# Reshaping a nanobody against a metal-dependent hydrolase

The target is a metal-dependent hydrolase from Campylobacterota, possibly one domain of a larger protein.

Target sequence: MKLQKDSPMLTIATHNKMFHADEVTAVALLKIFLEEAIEVKRVDHQTEDFSAYDLVLDIGKKYDGIKYFDHHQNKGGKSSAGLIWDYLGVSSRYPRISKLIHLVDMNDTGVQKAGDFEYASLIKAFNTKTLLSNEQEIQFERAVEFAMTMINAMVINQEEVEKAKDIIKNSYYFQGNPKILELETFTPHWSSYINGRTQPNIKAVVWEDVEEHTWKVKLPPKVPGSFELSTKPLVQDPSMVFVHTSGHFAVARDEAQMASFLSKCIH

Starting nanobody: QVQLQESGGGLVQPGGSLRLSCAASGFLSDFPVLRWYRQAPGEEREFVAFIVSRSGRTNYADSVKGRFTISRDNGKNTLYLQMNSLKPEDTAVYFCVASISKYDKSWGQGTQVTVSS

Backbone model:
């Protein structure tokens, strides 16, 4: 729900013709995190007077962290999207978005070009054959909307990750076993808090699926910085409702079967 | 979750001034945008001002431009709204808001400002 009644229009200049993930993503980030009415003018940087704009992205050969966000005057480092991400100051809260922006930086600076189905290539595909046309401007807006949709999904996902923290602190040992955590309420984000780095003594996580009337178990993932040795896969037991071939996930018909199964798998 | 607490409201005559403060339990610098909103009785909440945390860039509603100044003190971790040349139509409950995005906002409890003869 929009709570703004009198917010002024923020005016942004960026270059015309071909657009890329750099400026498209910079605009999307500003629209998401500043929540302002934004007008983007795509201009010829050789003839445009930038004094009339609030922000100038990816043109003008200047960076001041306030109005000008160009990177073309410096070799390597960040794209204009990367400079805007720094400007917004929330990179540590959104590691998935930060990773996306890093990939945009690498593609834009030539360090690592995006593959055919990667984000920067998808953004580039919005360009039309007639680069100075109304159709090109419509496609720029569509590319910004595409970027915003994906980034908003990442924002929402991170909110759910943060909410999972409270759910996880309600976990307890399964039948008293300190190597097995039982989740009182399932969250798909439990592994953000229970993994080989943060909880190296936890070998399995279990929960009741109240809708299916089954019990499920999954092995915590090994992530960078994990202190434990590799966890042994769960035994391939055909009497279980299901054991994934990887041995990292299994389903029991009830708690008793899960307890019996785990006594064979977790020492 | 940051907790926000406004202070500095009160009764003031037309033409007077007040300075609102908003203290936070966490770092205000962790939020890209800090805002003031207000709500008069029976009306929707309306935007008053914002400040971008990293740049200090400010914007104001047309109704308060030239009279109100949003600012912040990083050392004191406090957001301010200096309100000058107050008018009866400025009477409202004023809220500070720390925003990460439209999905992640923290609101204060509000402080009453009353402008009356």
């Amino acid at each position: 729900m929009k709570l703004q009644k009198d917010s002024p229009m923020l005016t942004i200049a960026t270059h015309n013709k071909m657009f890329h993930a750099d400026e498209v993503t910079a605009v999307a980030l500003l629209k998401i995190f500043l929540e302002e009415a934004i007008e983007v003018k795509r201009v010829d940087h050789q003839t445009e007077d930038f004094s009339a704009y609030d922000l100038v992205l990816d043109i003008g050969k200047k960076y001041d962290g306030i109005k000008y966000f160009d990177h073309h005057q410096n070799k390597g480092g960040k794209s204009s999207a990367g400079l805007i991400w720094d400007y917004l100051g929330v990179s540590s809260r959104y590691p998935r978005i930060s990773k996306l922006i890093h990939l945009v930086d690498m593609n834009d600076t030539g360090v690592q070009k995006a593959g055919d189905f990667e984000y920067a290539s998808l953004i580039k595909a919005f360009n039309t054959k007639t680069l100075l046309s109304n159709e090109q401007e419509i496609q720029f807006e569509r590319a910004v909307e595409f970027a915003m949709t994906m980034i908003n999904a990442m924002v929402i996902n991170q909110e759910e990750v943060e909410k999972a923290k409270d759910i996880i602190k309600n976990s307890y040992y399964f039948q008293g076993n300190p190597k097995i955590l039982e989740l009182e309420t399932f969250t798909p984000h439990w592994s953000s808090y229970i993994n080989g780095r943060t909880q190296p003594n936890i070998k399995a996580v279990v929960w009741e699926d109240v809708e299916e009337h089954t019990w499920k178990v999954k092995l915590p993932p090994k992530v960078p910085g994990s202190f434990e040795l590799s966890t042994k896969p769960l035994v391939q037991d055909p009497s279980m409702v299901f054991v994934h071939t990887s041995g990292h996930f299994a389903v029991a018909r009830d708690e008793a079967q899960m307890a019996s199964f785990l006594s064979k798998c977790i020492h | 979750q940051v907790q926000l607490q406004e202070s500095g409201g009160g009764l003031v005559q037309p033409g007077g001034s007040l300075r609102l403060s908003c203290a936070a339990s966490g770092f205000l610098s962790d939020f890209p945008v800090l805002r003031w909103y207000r709500q008069a009785p029976g009306e929707e909440r309306e935007f008053v001002a914002f400040i971008v945390s990293r740049s200090g860039r400010t914007n104001y509603a047309d109704s308060v431009k030239g009279r109100f100044t949003i600012s912040r003190d990083n050392g004191k971790n406090t957001l301010y709204l200096q309100m000058n040349s107050l008018k009866p139509e400025d009477t409202a409950v004023y809220f500070c808001v720390a925003s990460i995005s439209k999905y992640d906002k923290s609101w204060g409890q509000g402080t009453q400002v009353t402008v009356s003869s």

The starting design is a 117-residue VHH with no reliably modelled position on the target. Every structure and every change in binding here comes from calculation, not experiment. Residues are numbered sequentially along each chain, not by an antibody scheme. Each mutant is built from, and compared with, the best design so far, called the incumbent.

## 1. Arg54 to Tyr

The first mutant replaces CDR2's Arg54, which has no assignable contacts, with Tyr. Judged against the incumbent, its predicted hold on the target is looser. Its placement remains uncertain, so no contact explains the loss.

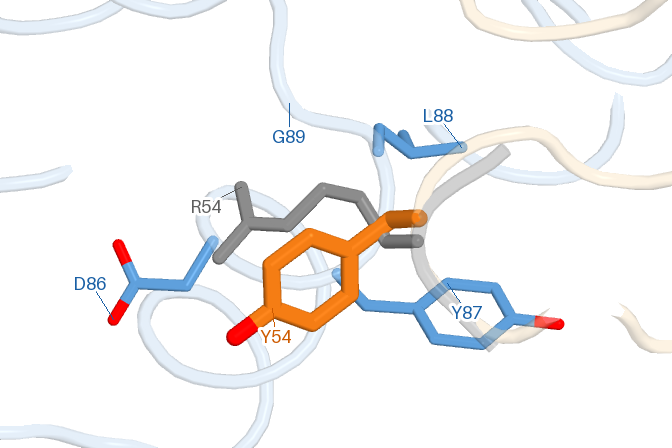
Arg54 to Tyr near target Asp86 and Tyr87, with the old side chain gray, the new one orange and target residues blue. Only one of the repeated predictions is pictured each time, with dashes for its possible hydrogen bonds; the text counts only contacts that most of the models share.

## 2. Lys102 to Gln

Lys102 in CDR3, likewise without known partners, becomes Gln. This mutant is predicted to be a stronger binder and becomes the incumbent. A pose emerges in which the backbone of Gln102 hydrogen-bonds to target Glu35. Because that bond uses the main chain, it does not explain the side-chain preference.

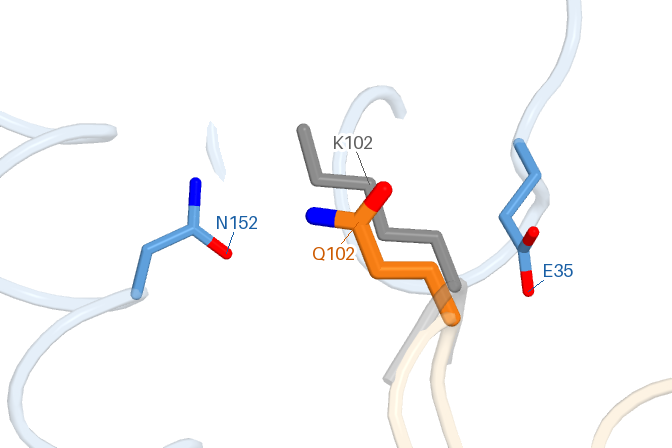
Lys102 to Gln, with target Glu35 and Asn152.

## 3. Ser55 to Asn, Tyr103 to Trp

Ser55 in CDR2 rests against target Ile66 and Tyr87, while Tyr103 in CDR3 lies on target Val155 and Ile156. For predicted binding, changing them to Asn and Trp is very harmful. The pose becomes uncertain. Both replacements are larger, so either might crowd its site.

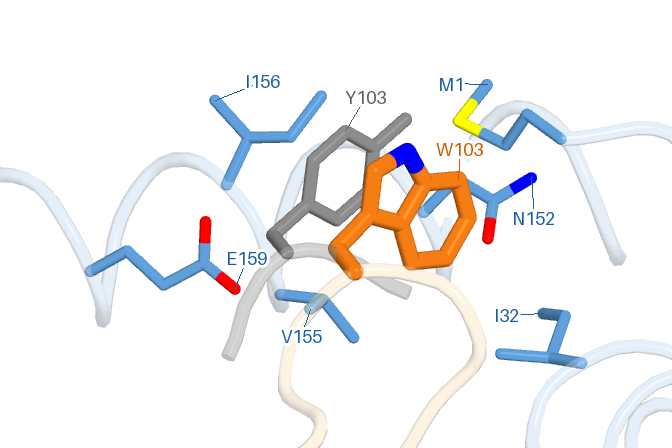
Tyr103 to Trp, with target Asn152, Val155 and Ile156.

## 4. Pro32 to Arg, Ser101 to Lys, Gln102 to Asn

Pro32 in CDR1 touches target Leu88 and Val90. In CDR3, Ser101 skims several target residues, including Phe33, and Gln102 bonds to target Glu35. If we introduce Arg, Lys and Asn respectively, we see much looser predicted binding. No dependable pose survives. A charge facing two aliphatic side chains may be costly, but the three effects cannot be separated.

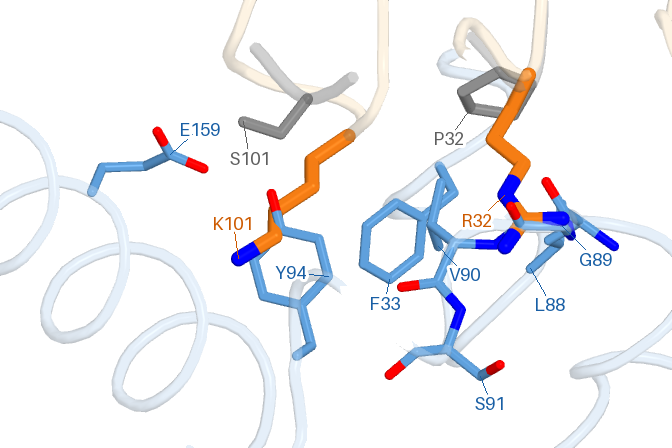
Ser101 to Lys and Pro32 to Arg, laid onto the earlier pose, with target Phe33, Leu88 and Val90.

## 5. Pro32 to Leu, Val52 to Phe, Ser99 to Thr

Besides Pro32, this mutant alters CDR2's Val52, which contacts target Tyr87, and CDR3's Ser99, which grazes target Glu35. Carrying Leu, Phe and Thr respectively, the binder forms a far weaker predicted interaction. The model cannot place it securely. Added bulk or the loss of proline's rigidity could be responsible.

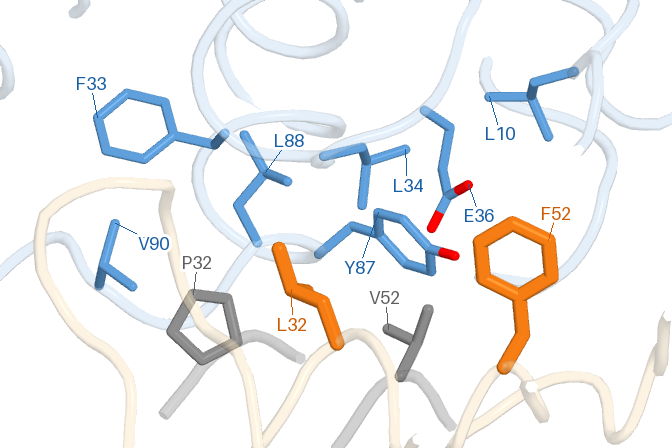
Pro32 to Leu and Val52 to Phe, with target Tyr87, Leu88 and Val90.

## 6. Arg35 to Lys

Arg35, assigned to CDR1, hydrogen-bonds to the backbone of target Leu34. According to the model, substituting Lys decreases binding. The pose is again unresolved. Lysine keeps the charge, so arginine's reach or bonding geometry may matter in this incumbent.

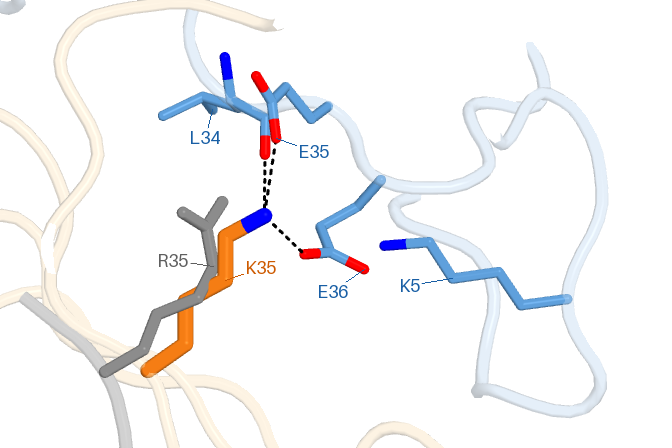
Arg35 to Lys, with target Leu34, Glu35 and Glu36.

## 7. Arg35 to Ser, Phe50 to Ile

Arg35 now becomes Ser, while CDR2's Phe50, which leans on target Glu36, becomes Ile. Against the incumbent, the predicted hold is looser. There is no trustworthy pose to inspect, and either shortened side chain could have removed support.

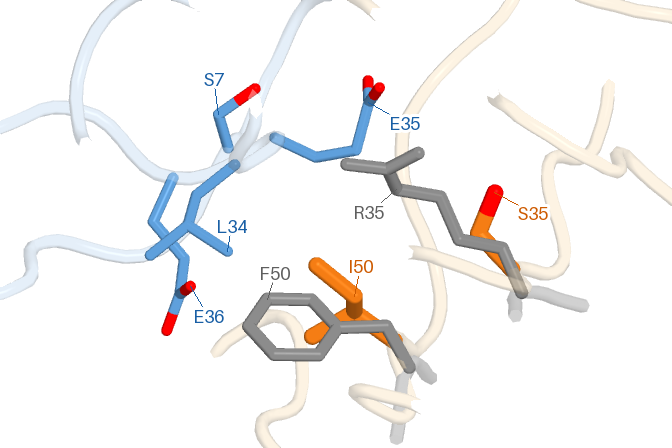
Phe50 to Ile and Arg35 to Ser, with target Leu34 and Glu36.

## 8. Val52 to Ile, Asp104 to Asn

Val52, against target Tyr87, gains a carbon as Ile. CDR3's Asp104, which forms a salt bridge with target Arg93 but sits near the similarly charged target Glu159, becomes Asn. This mutant is predicted to be a much stronger binder, and both substitutions are carried forward.

Ile52 reaches target Leu34 as well as Tyr87, and Asn104 touches and hydrogen-bonds to target Glu159. Elsewhere, binder Arg35 gains a salt bridge to target Glu36, Ser55 a hydrogen bond to target Tyr87, and Ile100 contact with target Phe33. Fuller packing and relief of repulsion plausibly outweigh the lost salt bridge, though neither substitution is tested alone.

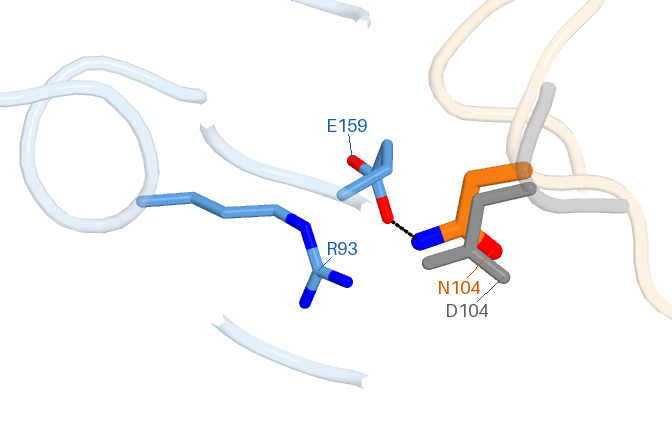
Asp104 to Asn, with target Arg93 and Glu159.

## 9. Ser101 to Gly, Gln102 to Leu

Ser101 now sits against target Phe33, and Gln102 retains its backbone bond to target Glu35. For predicted binding, replacing them with Gly and Leu is harmful. Leu102 keeps the bond, but Gly101 only brushes the target, and binder Ile100 leaves target Arg93. Glycine may loosen CDR3 more than new contacts from binder Glu46 and Phe47 can repay.

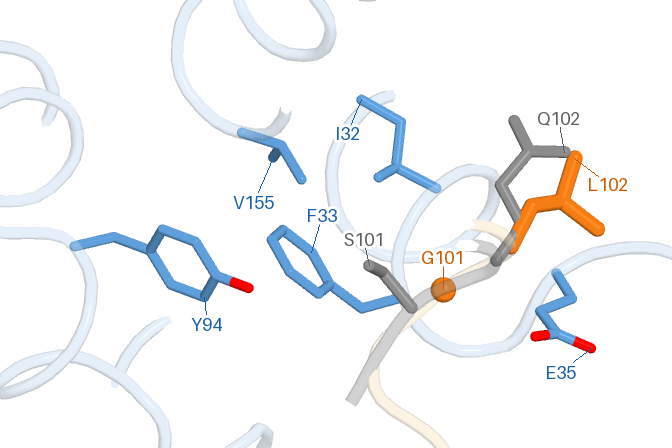
Ser101 to Gly and Gln102 to Leu, with target Phe33 and Glu35.

## 10. Ile100 to Lys, Ser101 to Asn, Tyr103 to Leu

In CDR3, Ile100 nestles among target Phe33, Val90, Arg93 and Tyr94, Ser101 meets Phe33, and Tyr103 covers Val155 and Ile156. If we introduce Lys, Asn and Leu respectively, predicted binding becomes far looser.

The pose shifts. Asn101 hydrogen-bonds to target Tyr94 and Glu159, and Leu103 touches target Asn152 and Ile156, but links to target Glu35 and Glu36 break. Lys100 gives up isoleucine's packing and brings positive charge near target Arg93, a likely contributor.

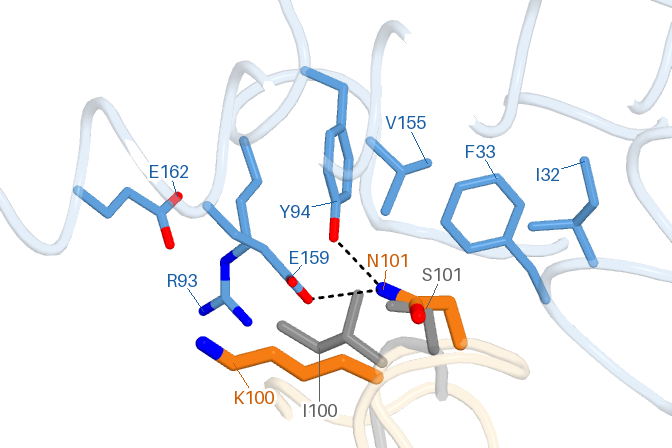
Ser101 to Asn and Ile100 to Lys, with target Phe33, Arg93, Tyr94 and Glu159.

## 11. Ser99 to Tyr

Ser99 at this stage hydrogen-bonds to target Glu35. Carrying Tyr instead, the binder forms a predicted interaction that roughly matches the incumbent's, so Ser stays. The ring only skims target Ile32, Phe33 and Leu34, and binder Arg35, Phe50 and Gln102 lose links to target Glu35 or Glu36. The contacts do not explain the tolerance, but those links may be dispensable.

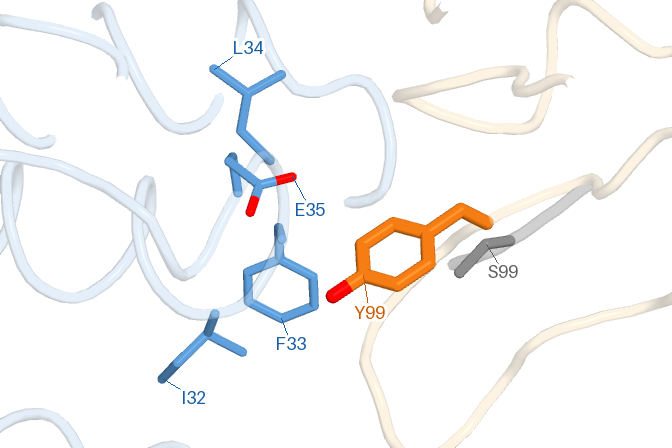
Ser99 to Tyr, with target Ile32, Phe33, Leu34 and Glu35.

## 12. Arg35 to Ser, Arg57 to Thr, Asn59 to Leu

Arg35 bonds to target Leu34 and Glu36. In CDR2, Arg57 touches target Leu10 and forms a salt bridge with target Asp54, while Asn59 contacts target Pro8. According to the model, substituting Ser, Thr and Leu respectively increases binding, and this mutant becomes the incumbent.

Ser35 has no lasting partner, Thr57 retains target Leu10, and Leu59 spreads across target Pro8, Met9 and Leu10. Nonpolar burial may be worth more than the surrendered salt bridges, although the credit is shared. Ser35 also appeared in the weaker mutant 7, so its effect may depend on the accompanying residues.

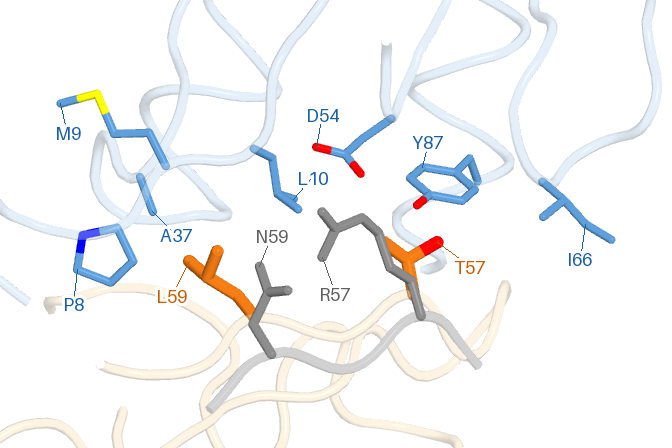
Asn59 to Leu and Arg57 to Thr, with target Pro8, Met9, Leu10 and Asp54.

## 13. Ser55 to Val

Ser55 touches target Ile66 and Tyr87 and hydrogen-bonds to the latter. Judged against the incumbent, the Val mutant's predicted hold is much looser. Valine contacts both residues but lacks a hydroxyl, suggesting that the lost bond matters.

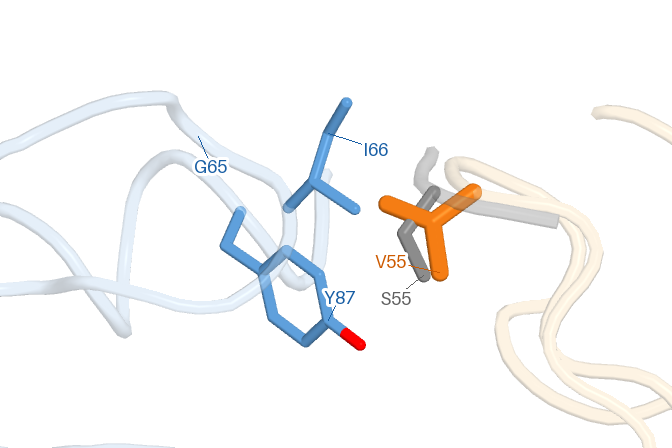
Ser55 to Val, with target Ile66 and Tyr87.

## 14. Ser55 to Ala

Alanine simply deletes the hydroxyl from the same serine. This mutant is predicted to be a far weaker binder. Ala55 keeps only an unbonded contact with target Tyr87, and binder Arg54 slips off that ring. Valine's bulk therefore seems insufficient to explain the previous result, as both mutants lose the hydrogen bond.

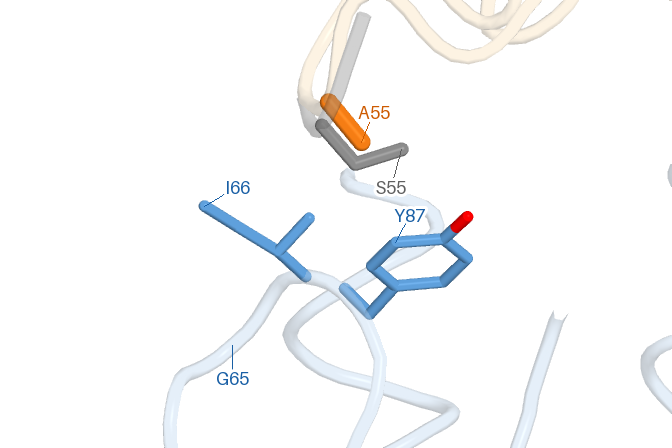
Ser55 to Ala, with target Ile66 and Tyr87.

## 15. Phe50 to Pro, Ser55 to Thr

Phe50, now resting on target Leu10 and Ala37, becomes Pro, and Ser55, bonded to target Tyr87, becomes Thr. For predicted binding, the pair is very harmful. The binder shifts: Pro50 meets target Leu34, Thr55 scarcely reaches Tyr87, and binder Arg54 loses its bond to the backbone of target Asp86. Proline may distort the strand, so threonine cannot be judged separately.

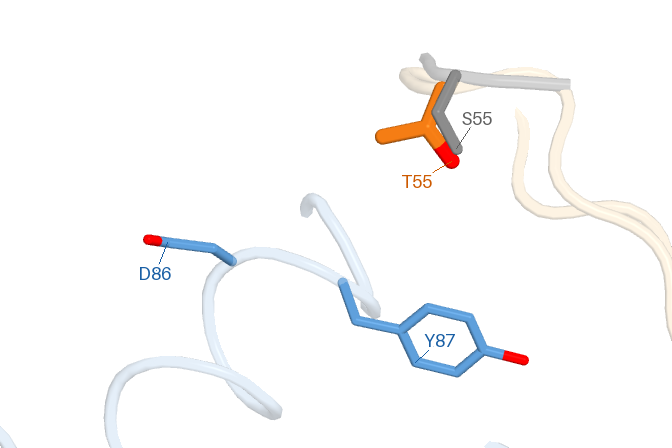
Ser55 to Thr, with the old binder laid onto the new pose, beside target Asp86 and Tyr87.

## 16. Ser55 to Arg, Tyr103 to Asn

Ser55 becomes Arg beside target Tyr87, and Tyr103 becomes Asn over target Val155 and Ile156. If we introduce both, we see far looser predicted binding. The pose is no longer reliable, perhaps because a small bonding partner and a hydrophobic cover disappear together.

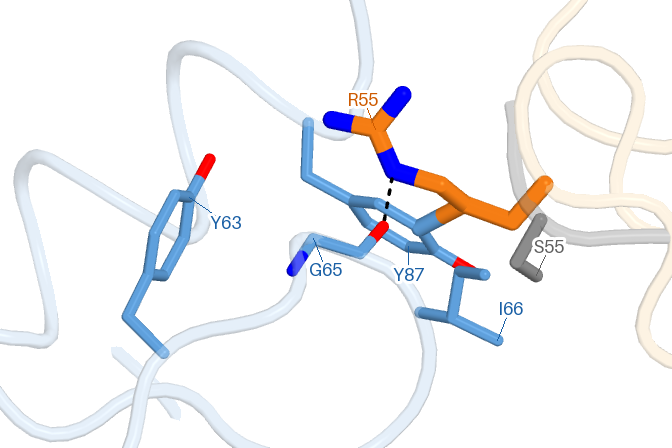
Ser55 to Arg, with target Ile66 and Tyr87.

## 17. Ser55 to Trp

Here a large indole replaces the hydroxyl that bonds to target Tyr87. Carrying Trp55, the binder forms a weaker predicted interaction than the incumbent does. The ring contacts target Leu30, Leu55, Ile66, Phe69, Ile84 and Tyr87, but the hydrogen bond is gone. Binder Ile52 also leaves Tyr87, and Arg54 releases target Asp86. The extra burial may explain why the loss is milder than with Val or Ala.

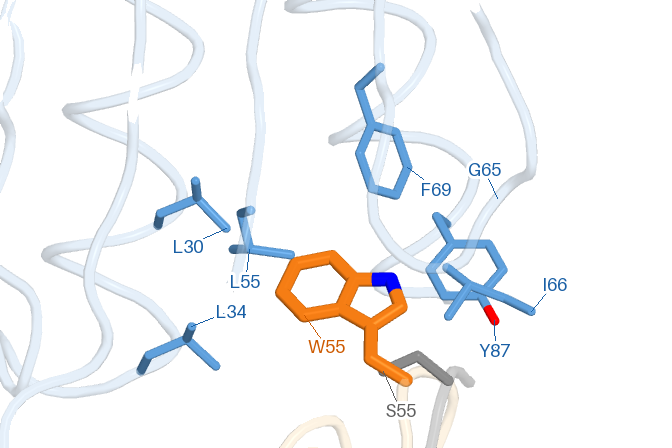
Ser55 to Trp, with target Leu30, Leu55, Ile66, Phe69 and Tyr87.

## The resulting design

Mutant 12 is the best overall, with a confidently modelled interface and far better predicted binding than the start. It carries Arg35 to Ser, Val52 to Ile, Arg57 to Thr, Asn59 to Leu, Lys102 to Gln and Asp104 to Asn.

Final sequence: QVQLQESGGGLVQPGGSLRLSCAASGFLSDFPVLSWYRQAPGEEREFVAFIISRSGTTLYADSVKGRFTISRDNGKNTLYLQMNSLKPEDTAVYFCVASISQYNKSWGQGTQVTVSS

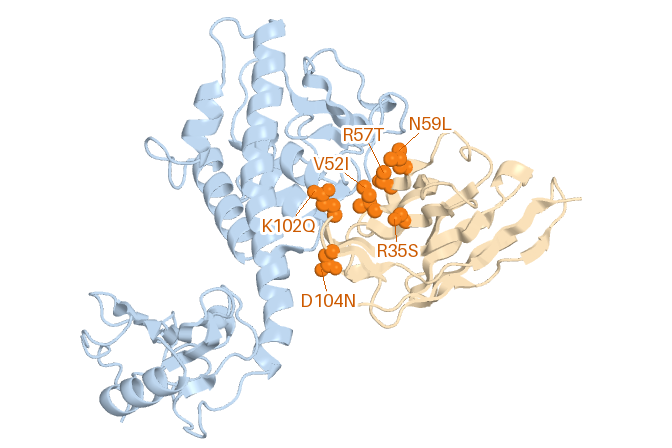
The final complex, with the target pale blue, the binder pale orange and the changed side chains as orange spheres.

## What the target wants

The predictions favor a CDR2 fitted around target Tyr87. The clearest preference is for Ser55, small and able to hydrogen-bond, supported by aliphatic Ile52 and by Arg54 bonding to the backbone of target Asp86. Binder Phe50, Thr57 and Leu59 supply uncharged cover around target Leu10.

On the target's helices, the favored design keeps binder Pro32 against Leu88 and Val90, Ile100 against Arg93 and Tyr94, Ser101 against Phe33, and Tyr103 over Val155 and Ile156. It presents neutral Asn104 to target Glu159, while Gln102 and a salt-bridging Lys105 meet target Glu35. Most of these preferences rest on combined substitutions or modelled contacts alone.

The predictions discourage removing the hydroxyl of binder Ser55 and placing like charges beside target Arg93 or Glu159. They also caution against simply accumulating contacts, since a large buried ring can do worse than a well-placed serine.